A helical minibinder against a carboxymuconolactone decarboxylase-like protein

A tryptophan, with its broad double ring, is the bulkiest side chain at this site on a carboxymuconolactone decarboxylase-like domain-containing protein from an Acidimicrobiaceae bacterium. Nearby lie arginines, a glutamine and several nonpolar residues. Facing them is a 77-residue binder that uses two helices. Every structure and outcome here is computed, with no binding measured in an experiment.

Target sequence: MVRTLFAEVWTRDVLSMRDRRLLLMGVIATYGTVDIWNLQARAALQNGELDPNELRETLVLLASYAGYPNVAGLVGETEGVIAAWESEQQATNV

Starting binder: SMTLEEKLKELKNELNLAKGVFLLNKIKLKKELAAGKDDEDSKKEIKRTKKAIKEYEKIVDELAKQVKEVKEEIKNQ

Structure prediction before any mutation:
């Protein structure tokens, strides 16, 4: 595969970065791991795609779609990701 | 029209997303193999998952290369 062809085929204009990340996070909640989820959750916050309440809402919705056992393991980790991100935001105030 | 800093941010986010897809397909393959199903539909799905892993490995490598190139451009301003 050539470098230019990859960039053109994987255009982002049809779906936003936020849309693509939300779709991926749904699949991760179904059969991924906590580490893969945390990778995406942190990026969603850092990139301003989701705020903490929106990120929490993804878990509420996904509990219905992916099942409670899969999502239950993500709740504590997600609150940890939010707390770390909020600490980083507060550190920039001084 | 994009600044180099904006391009770097976009490439880093694309790389993060591609790594997610790559890693997820590796987990999917592990689960498919552990299920031990030997029917033709299961064999086809394992083949598709292996192809996706190989494809996304190339995407991750290319994006990592582009991130490095843009970082060098910024450094050389």
């Amino acid at each position: 595969m050539v470098r230019t062809l990859f960039a053109e085929v994987w255009t982002r204009d049809v779906l936003s970065m936020r849309d693509r990340r939300l779709l991926l996070m749904g699949v991760i909640a179904t059969y991924g791991t906590v580490d893969i989820w945390n990778l995406q959750a942190r990026a969603a916050l850092q990139n301003g795609e989701l705020d903490p309440n929106e990120l929490r809402e993804t878990l509420v919705l996904l509990a219905s779609y992916a099942g409670y056992p899969n999502v239950a393991g993500l709740v504590g980790e997600t609150e940890g990701v939010i707390a770390a991100w909020e600490s980083e935001q507060q550190a920039t105030n001084v | 029209s994009m600044t180099l800093e904006e391009k770097l941010k976009e490439l880093k986010n694309e790389l993060n997303l591609a790594k997610g897809v790559f890693l997820l397909n590796k987990i999917k393959l592990k689960k498919e193999l552990a299920a031990g199903k030997d029917d033709e539909d299961s064999k086809k799905e394992i083949k598709r998952t292996k192809k996706a892993i190989k494809e996304y490995e190339k995407i991750v490598d290319e994006l990592a290369k582009q991130v490095k190139e843009v970082k060098e451009e910024i450094k050389n301003q």

Each candidate makes one or more swaps in the parent sequence, the leading design at that point, and is compared with it.

1. Q: What does E14L do? Binder Glu14, in the first helix, rests against target Met17 and forms a salt bridge with target Arg20. A: Predicted affinity is lower, and the parent stays. The model cannot place this candidate reliably. Leucine has no charge to offer the arginine, which probably explains the loss.

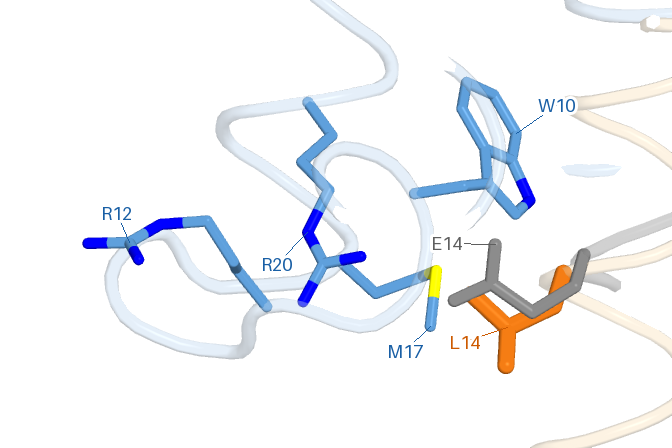
E14L beside target Trp10, Met17 and Arg20, with the old side chain gray, the new one orange and target residues blue. The close-ups each come from a single predicted structure, whose polar contacts are dashed; only those that persist from model to model count as bonds in the text.

2. Q: How does N16M fare? Binder Asn16 hydrogen-bonds to target Arg21 and Gln40, and its backbone also bonds to Gln40. A: This swap is expected to reduce affinity greatly and is dropped. No dependable complex emerges, plausibly because methionine cannot reproduce the amide's hydrogen bonds.

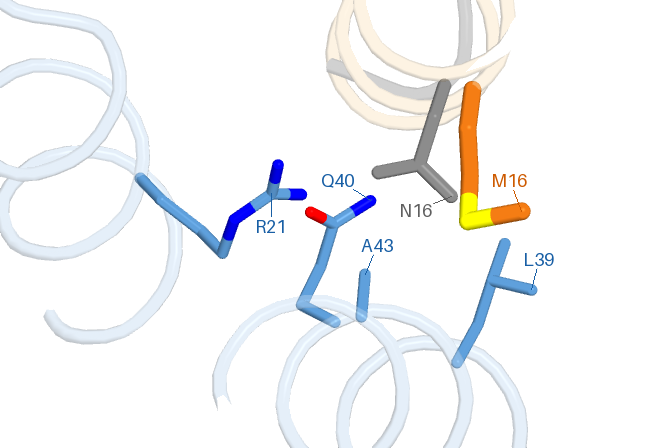
N16M with target Arg21, Leu39, Gln40 and Ala43.

3. Q: What follows from G20S? Binder Gly20, midway along the first helix, only grazes target Leu24, Ile36, Leu39 and Gln40. A: Predicted affinity is higher, and this candidate becomes the parent. Serine meets target Leu24 and hydrogen-bonds to Gln40, while binder Leu24 trades target Val27 for Ile36. A small hydroxyl side chain seems to fill spare room while giving the glutamine another partner.

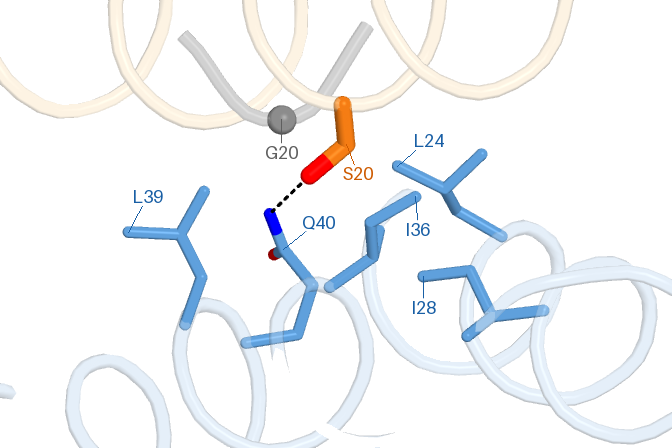
G20S among target Leu24, Ile36, Leu39 and Gln40.

4. Q: What about K9F/E14P/E62D? Binder Lys9 brushes target Asn47, binder Glu14 now lies against target Thr11 while bridging to Arg20, and binder Glu62, in the second helix, has no regular partner. A: The candidate is far less likely to bind, by the model, and is discarded. Its placement is uncertain. Proline removes the salt bridge and tends to disrupt helices, making it a suspect, but the swaps are not separated.

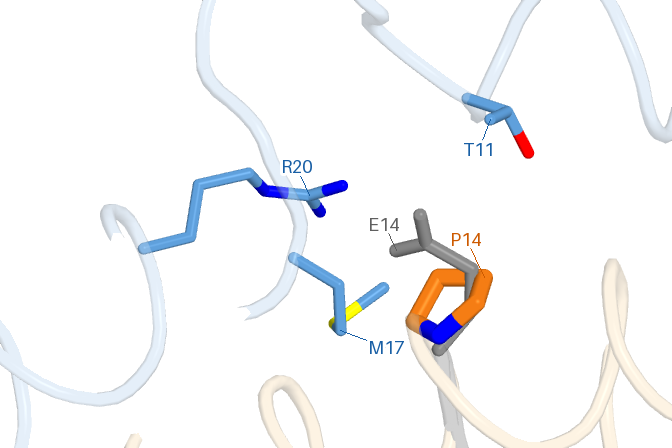
E14P, laid onto the parent's pose, with target Thr11, Met17 and Arg20.

5. Q: And E14D/S20T/L24I? Binder Glu14 meets target Thr11 and Arg20, binder Ser20 meets target Leu24 and Gln40, and binder Leu24 nestles against target Ile28, Tyr31 and Ile36. A: Predicted affinity is much lower, so the parent stands. The model finds no convincing arrangement. Aspartate shortens the acid's reach, while threonine and isoleucine branch close to the backbone; any of these could spoil the fit.

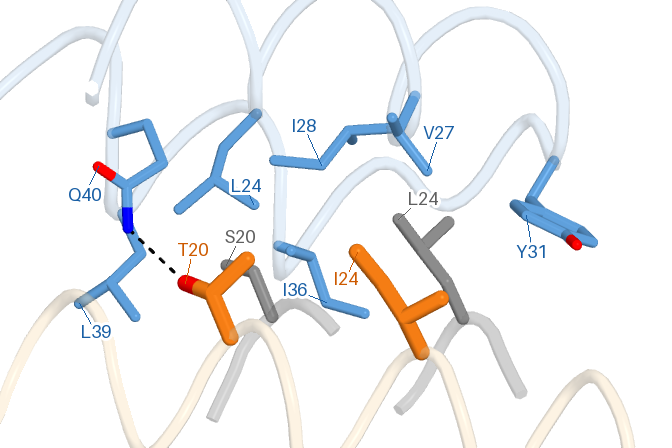
S20T and L24I near target Leu24, Ile28, Tyr31, Ile36 and Gln40.

6. Q: What happens with K7T? Binder Lys7, early in the first helix, makes no lasting contact with the target. A: Predicted affinity is about the same, and the swap is not kept. Threonine reaches target Val2, while binder Leu17 loses touch with target Leu24. A contact at this edge may be worth little.

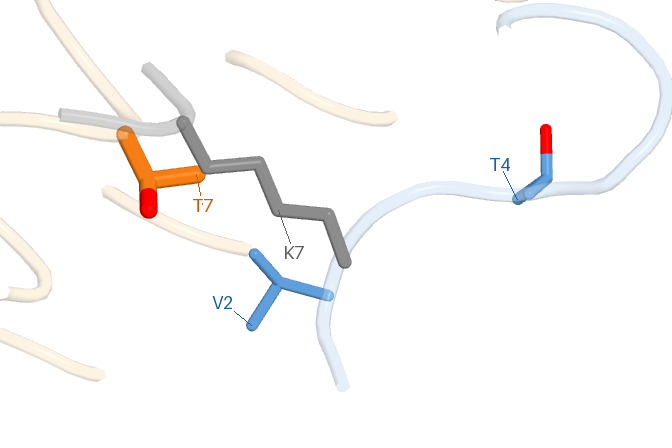
K7T near target Val2 and Thr4.

7. Q: How does N13W compare? Binder Asn13 sits against target Met17 and hydrogen-bonds to target Arg21 and Asn47. A: A large reduction in affinity is expected, and the parent remains. No trustworthy binding arrangement appears. Tryptophan is probably too bulky here, and it lacks the amide that served both polar partners.

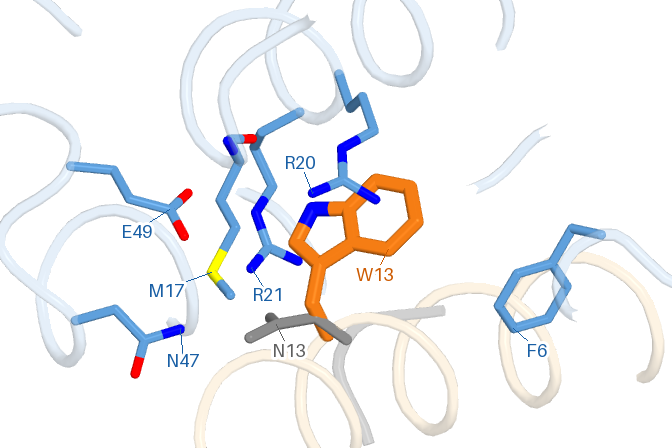
N13W with target Met17, Arg20, Arg21 and Asn47.

8. Q: What does N16Q bring? Binder Asn16 still hydrogen-bonds to target Arg21 and Gln40. A: By the model, this candidate is less likely to bind, so it is set aside. Glutamine keeps the Arg21 bond and both touches and backbone-bonds target Leu39, but only its own backbone still bonds to Gln40. Binder Leu17 and Ile27 also lose contacts, suggesting that the longer side chain shifts the helix.

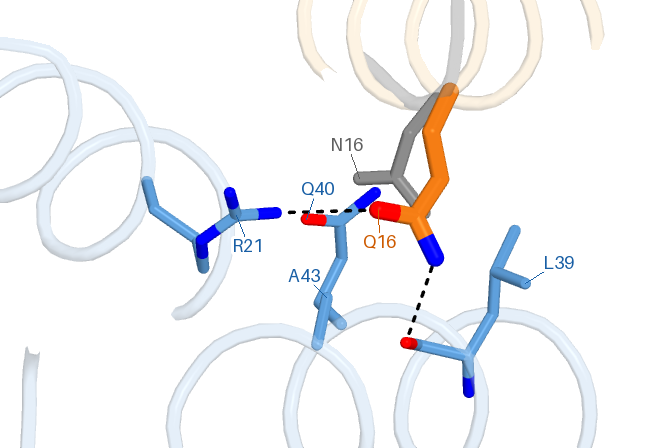
N16Q with target Arg21, Leu39, Gln40 and Ala43.

9. Q: What is the effect of L24N? Binder Leu24 lies against target Ile28, Tyr31 and Ile36. A: The swap is expected to reduce affinity and is not carried forward. Asparagine hydrogen-bonds to the backbone of target Gly32 but gives up the leucine's packing. That bond appears to be poor compensation in such oily surroundings.

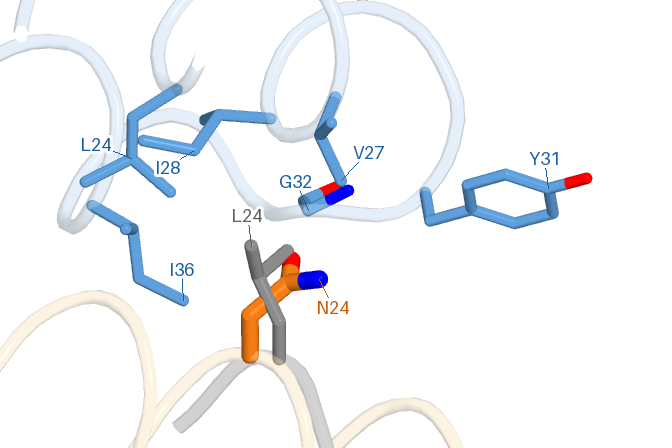
L24N among target Ile28, Tyr31, Gly32 and Ile36.

10. Q: How does N16M behave with binder Ser20 present? The outgoing Asn16 again bonds to target Arg21 and Gln40. A: Predicted affinity is lower, and asparagine stays. Methionine settles against target Leu39 and Ala43 and retains the backbone bond to Gln40. The added packing evidently falls short of replacing the side-chain hydrogen bonds.

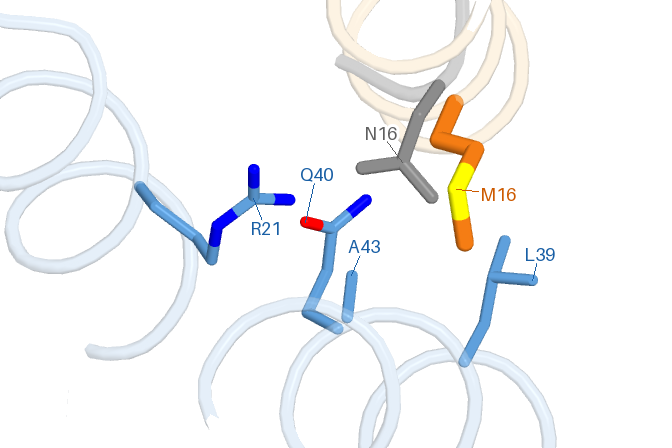
N16M with target Arg21, Leu39, Gln40 and Ala43.

11. Q: What comes of L11H/L17P/E69D? Binder Leu11 and Glu69 have no consistent target partners, while binder Leu17 lies among target Met17, Arg20, Arg21 and Leu24. A: The model rates binding far less likely, and the parent is unchanged. It cannot settle on a complex. Proline may both bend the helix and remove central packing, though the other swaps could contribute.

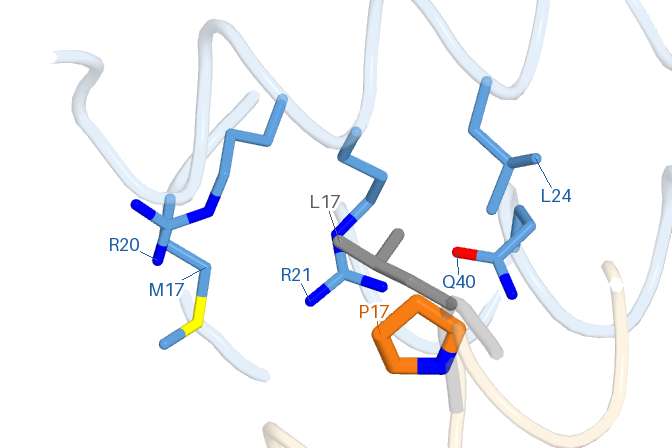
L17P with target Met17, Arg20, Arg21 and Leu24.

12. Q: What about K7L? Binder Lys7 still has no regular target partner. A: Predicted affinity is essentially unchanged, so lysine stays. Leucine touches target Arg3. As with threonine, a new contact from this position seems too peripheral to matter.

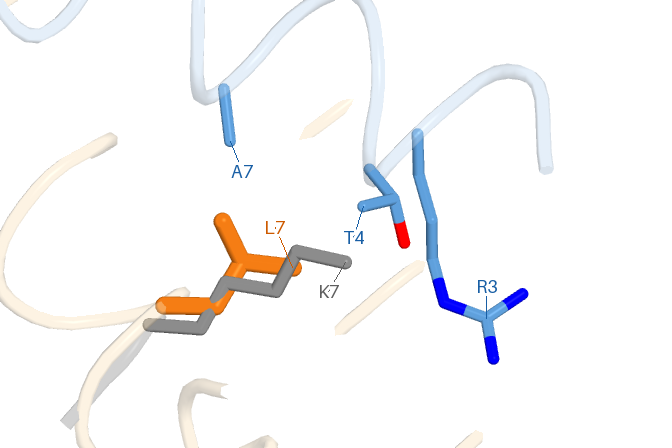
K7L near target Arg3, Thr4 and Ala7.

13. Q: Where does N16D lead? The amide of binder Asn16 links target Arg21 and Gln40. A: This candidate is less likely to bind, by the model, and is dropped. Only the backbone bond to Gln40 survives, and no salt bridge to Arg21 forms. Together with methionine and glutamine, aspartate suggests that the position needs both asparagine's length and its amide.

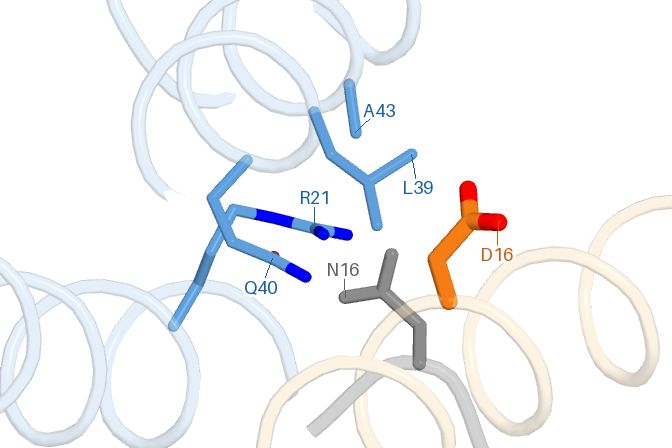
N16D with target Arg21, Leu39, Gln40 and Ala43.

14. Q: What does K31L change? Binder Lys31, late in the first helix, just skims target Tyr31. A: Predicted affinity is much lower, and the parent stands. Leucine finds no lasting partner, binder Ile27 loses target Thr33, and binder Ile59 loses target Trp10. The binder may sit differently, but the contacts do not readily explain so large an effect.

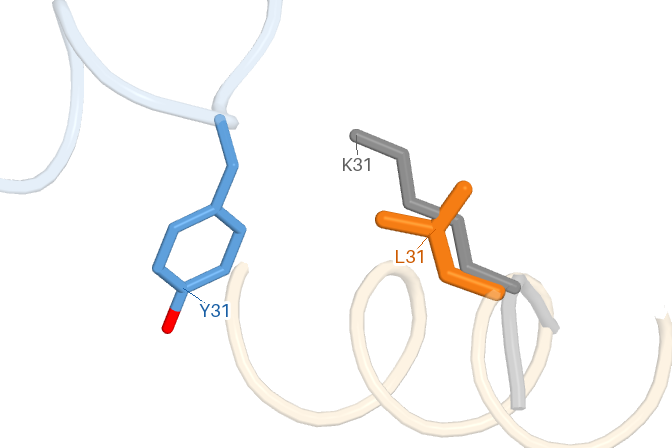
K31L beside target Tyr31.

15. Q: How does E10R fare? Binder Glu10, in the first helix, has no stable contact with the target. A: The swap is expected to enhance affinity and joins the parent sequence. Arginine lands near target Arg20, a like charge, so its contacts do not explain the gain. The nearby negative charge of target Asp13 might help.

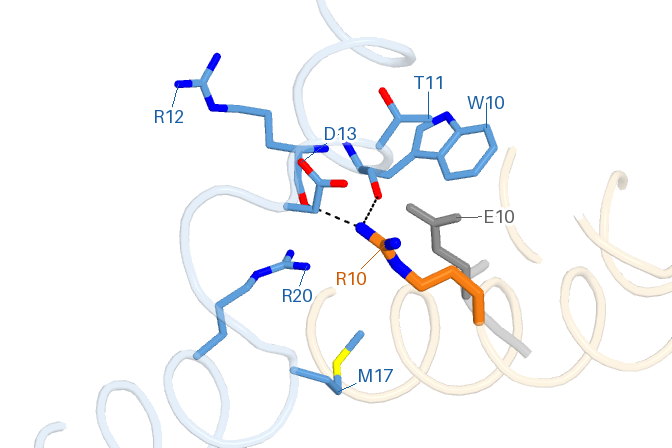
E10R near target Trp10, Asp13, Met17 and Arg20.

16. Q: What follows from N16A/L17F/S20T? Binder Asn16 bonds to target Arg21 and Gln40, binder Leu17 touches target Met17, Arg20, Arg21 and Leu24, and binder Ser20 meets target Leu24 and Gln40. A: Predicted affinity falls a long way, and none of the swaps is kept. Phenylalanine adds contact with target Gln40, threonine adds target Ile28 and Ile36, and alanine retains only the backbone bond. Losing the amide probably hurts, and crowding may too, but their shares are unknown.

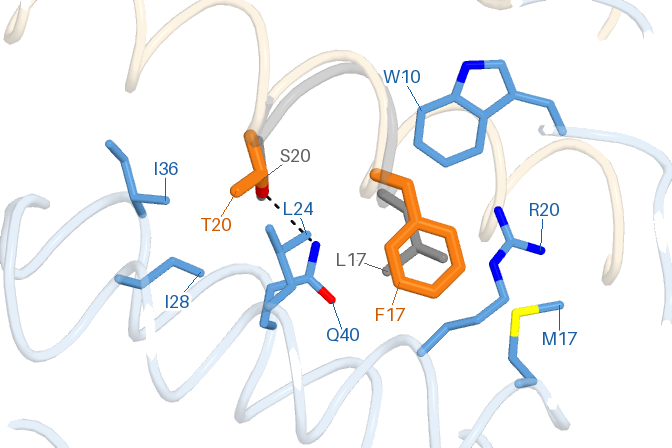
L17F and S20T with target Met17, Arg20, Leu24, Ile28, Ile36 and Gln40.

17. Q: And I27V/K31R/Y56F? Binder Ile27 lightly touches target Tyr31, Gly32, Thr33 and Ile36, binder Lys31 skims target Tyr31, and binder Tyr56, in the second helix, has no persistent partner. A: By the model, this candidate is more likely to bind, and it becomes the parent. Valine rests on target Thr33, arginine hydrogen-bonds to the backbone of target Tyr31, and phenylalanine meets target Trp10. Each could help, but no swap can be credited alone.

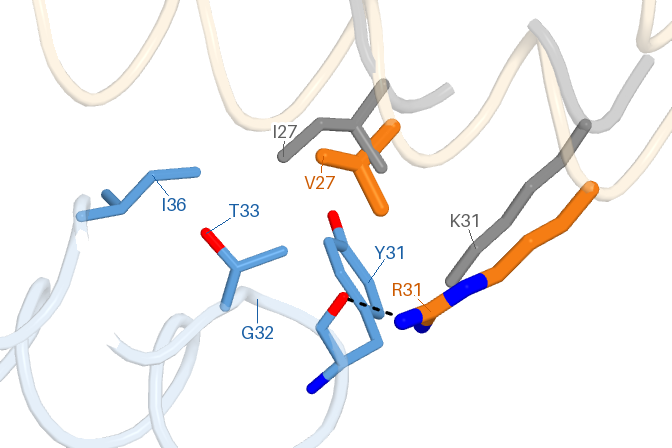
I27V and K31R with target Tyr31, Gly32, Thr33 and Ile36.

18. Q: What does Q66R do? Binder Gln66, in the second helix, brushes target Arg3, Thr4 and Ala7. A: Predicted affinity stays about level, and the parent is retained. Arginine finds no steady partner, and a salt bridge that the parent makes between binder Arg10 and target Asp13 disappears. Neither change seems to count for much.

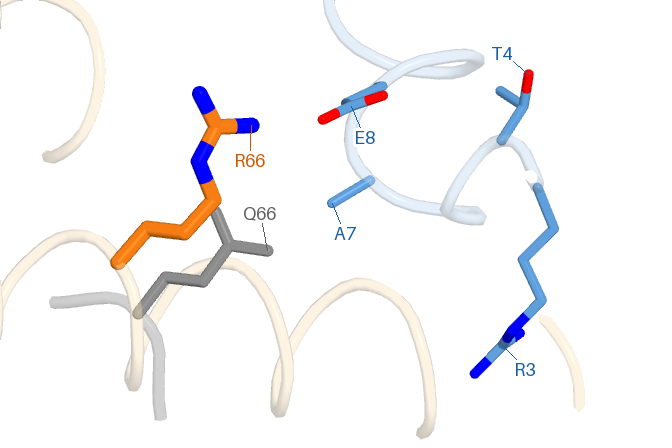
Q66R near target Arg3, Thr4, Ala7 and Glu8.

The best design overall is candidate 17, carrying E10R/G20S/I27V/K31R/Y56F. Its predicted affinity is far higher than that of the starting binder, and its interface is modelled with confidence.

Final binder: SMTLEEKLKRLKNELNLAKSVFLLNKVKLKRELAAGKDDEDSKKEIKRTKKAIKEFEKIVDELAKQVKEVKEEIKNQ

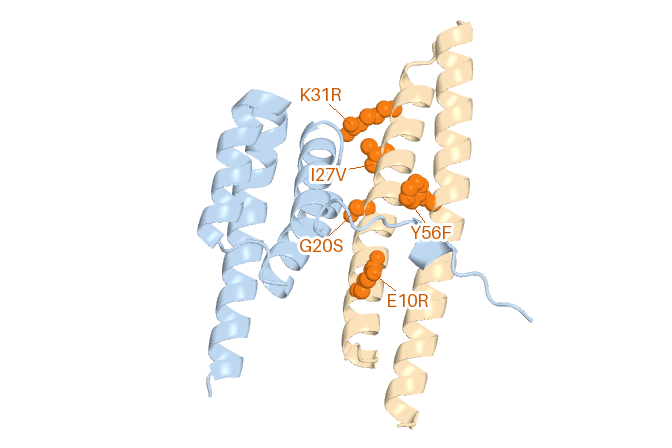
The whole final complex, with the target pale blue, the binder pale orange and side chains that differ from the start as orange spheres.

What does this target want? The predictions favor a first helix with short polar side chains at its center: binder Asn13 for target Arg21 and Asn47, binder Asn16 for target Arg21 and Gln40, and binder Ser20 for that same glutamine. Binder Glu14 supplies an acid for target Arg20. Nonpolar packing comes from binder Leu17, beside target Met17 and Leu24, and binder Leu24, against target Ile28, Tyr31 and Ile36.

Around this core, the predictions favor arginine at binder position 10, near target Asp13. They also favor, as a group, binder Val27 at target Thr33, binder Arg31 at the backbone of target Tyr31, and binder Phe56, which joins binder Ile59 against target Trp10. The swaps tried at binder positions 7 and 66 make little difference. The predictions argue against tryptophan at binder position 13, leucine at 14 or 31, asparagine at 24 and every tested replacement of Asn16. Proline in the first helix also looks best avoided, though it appears only alongside other swaps.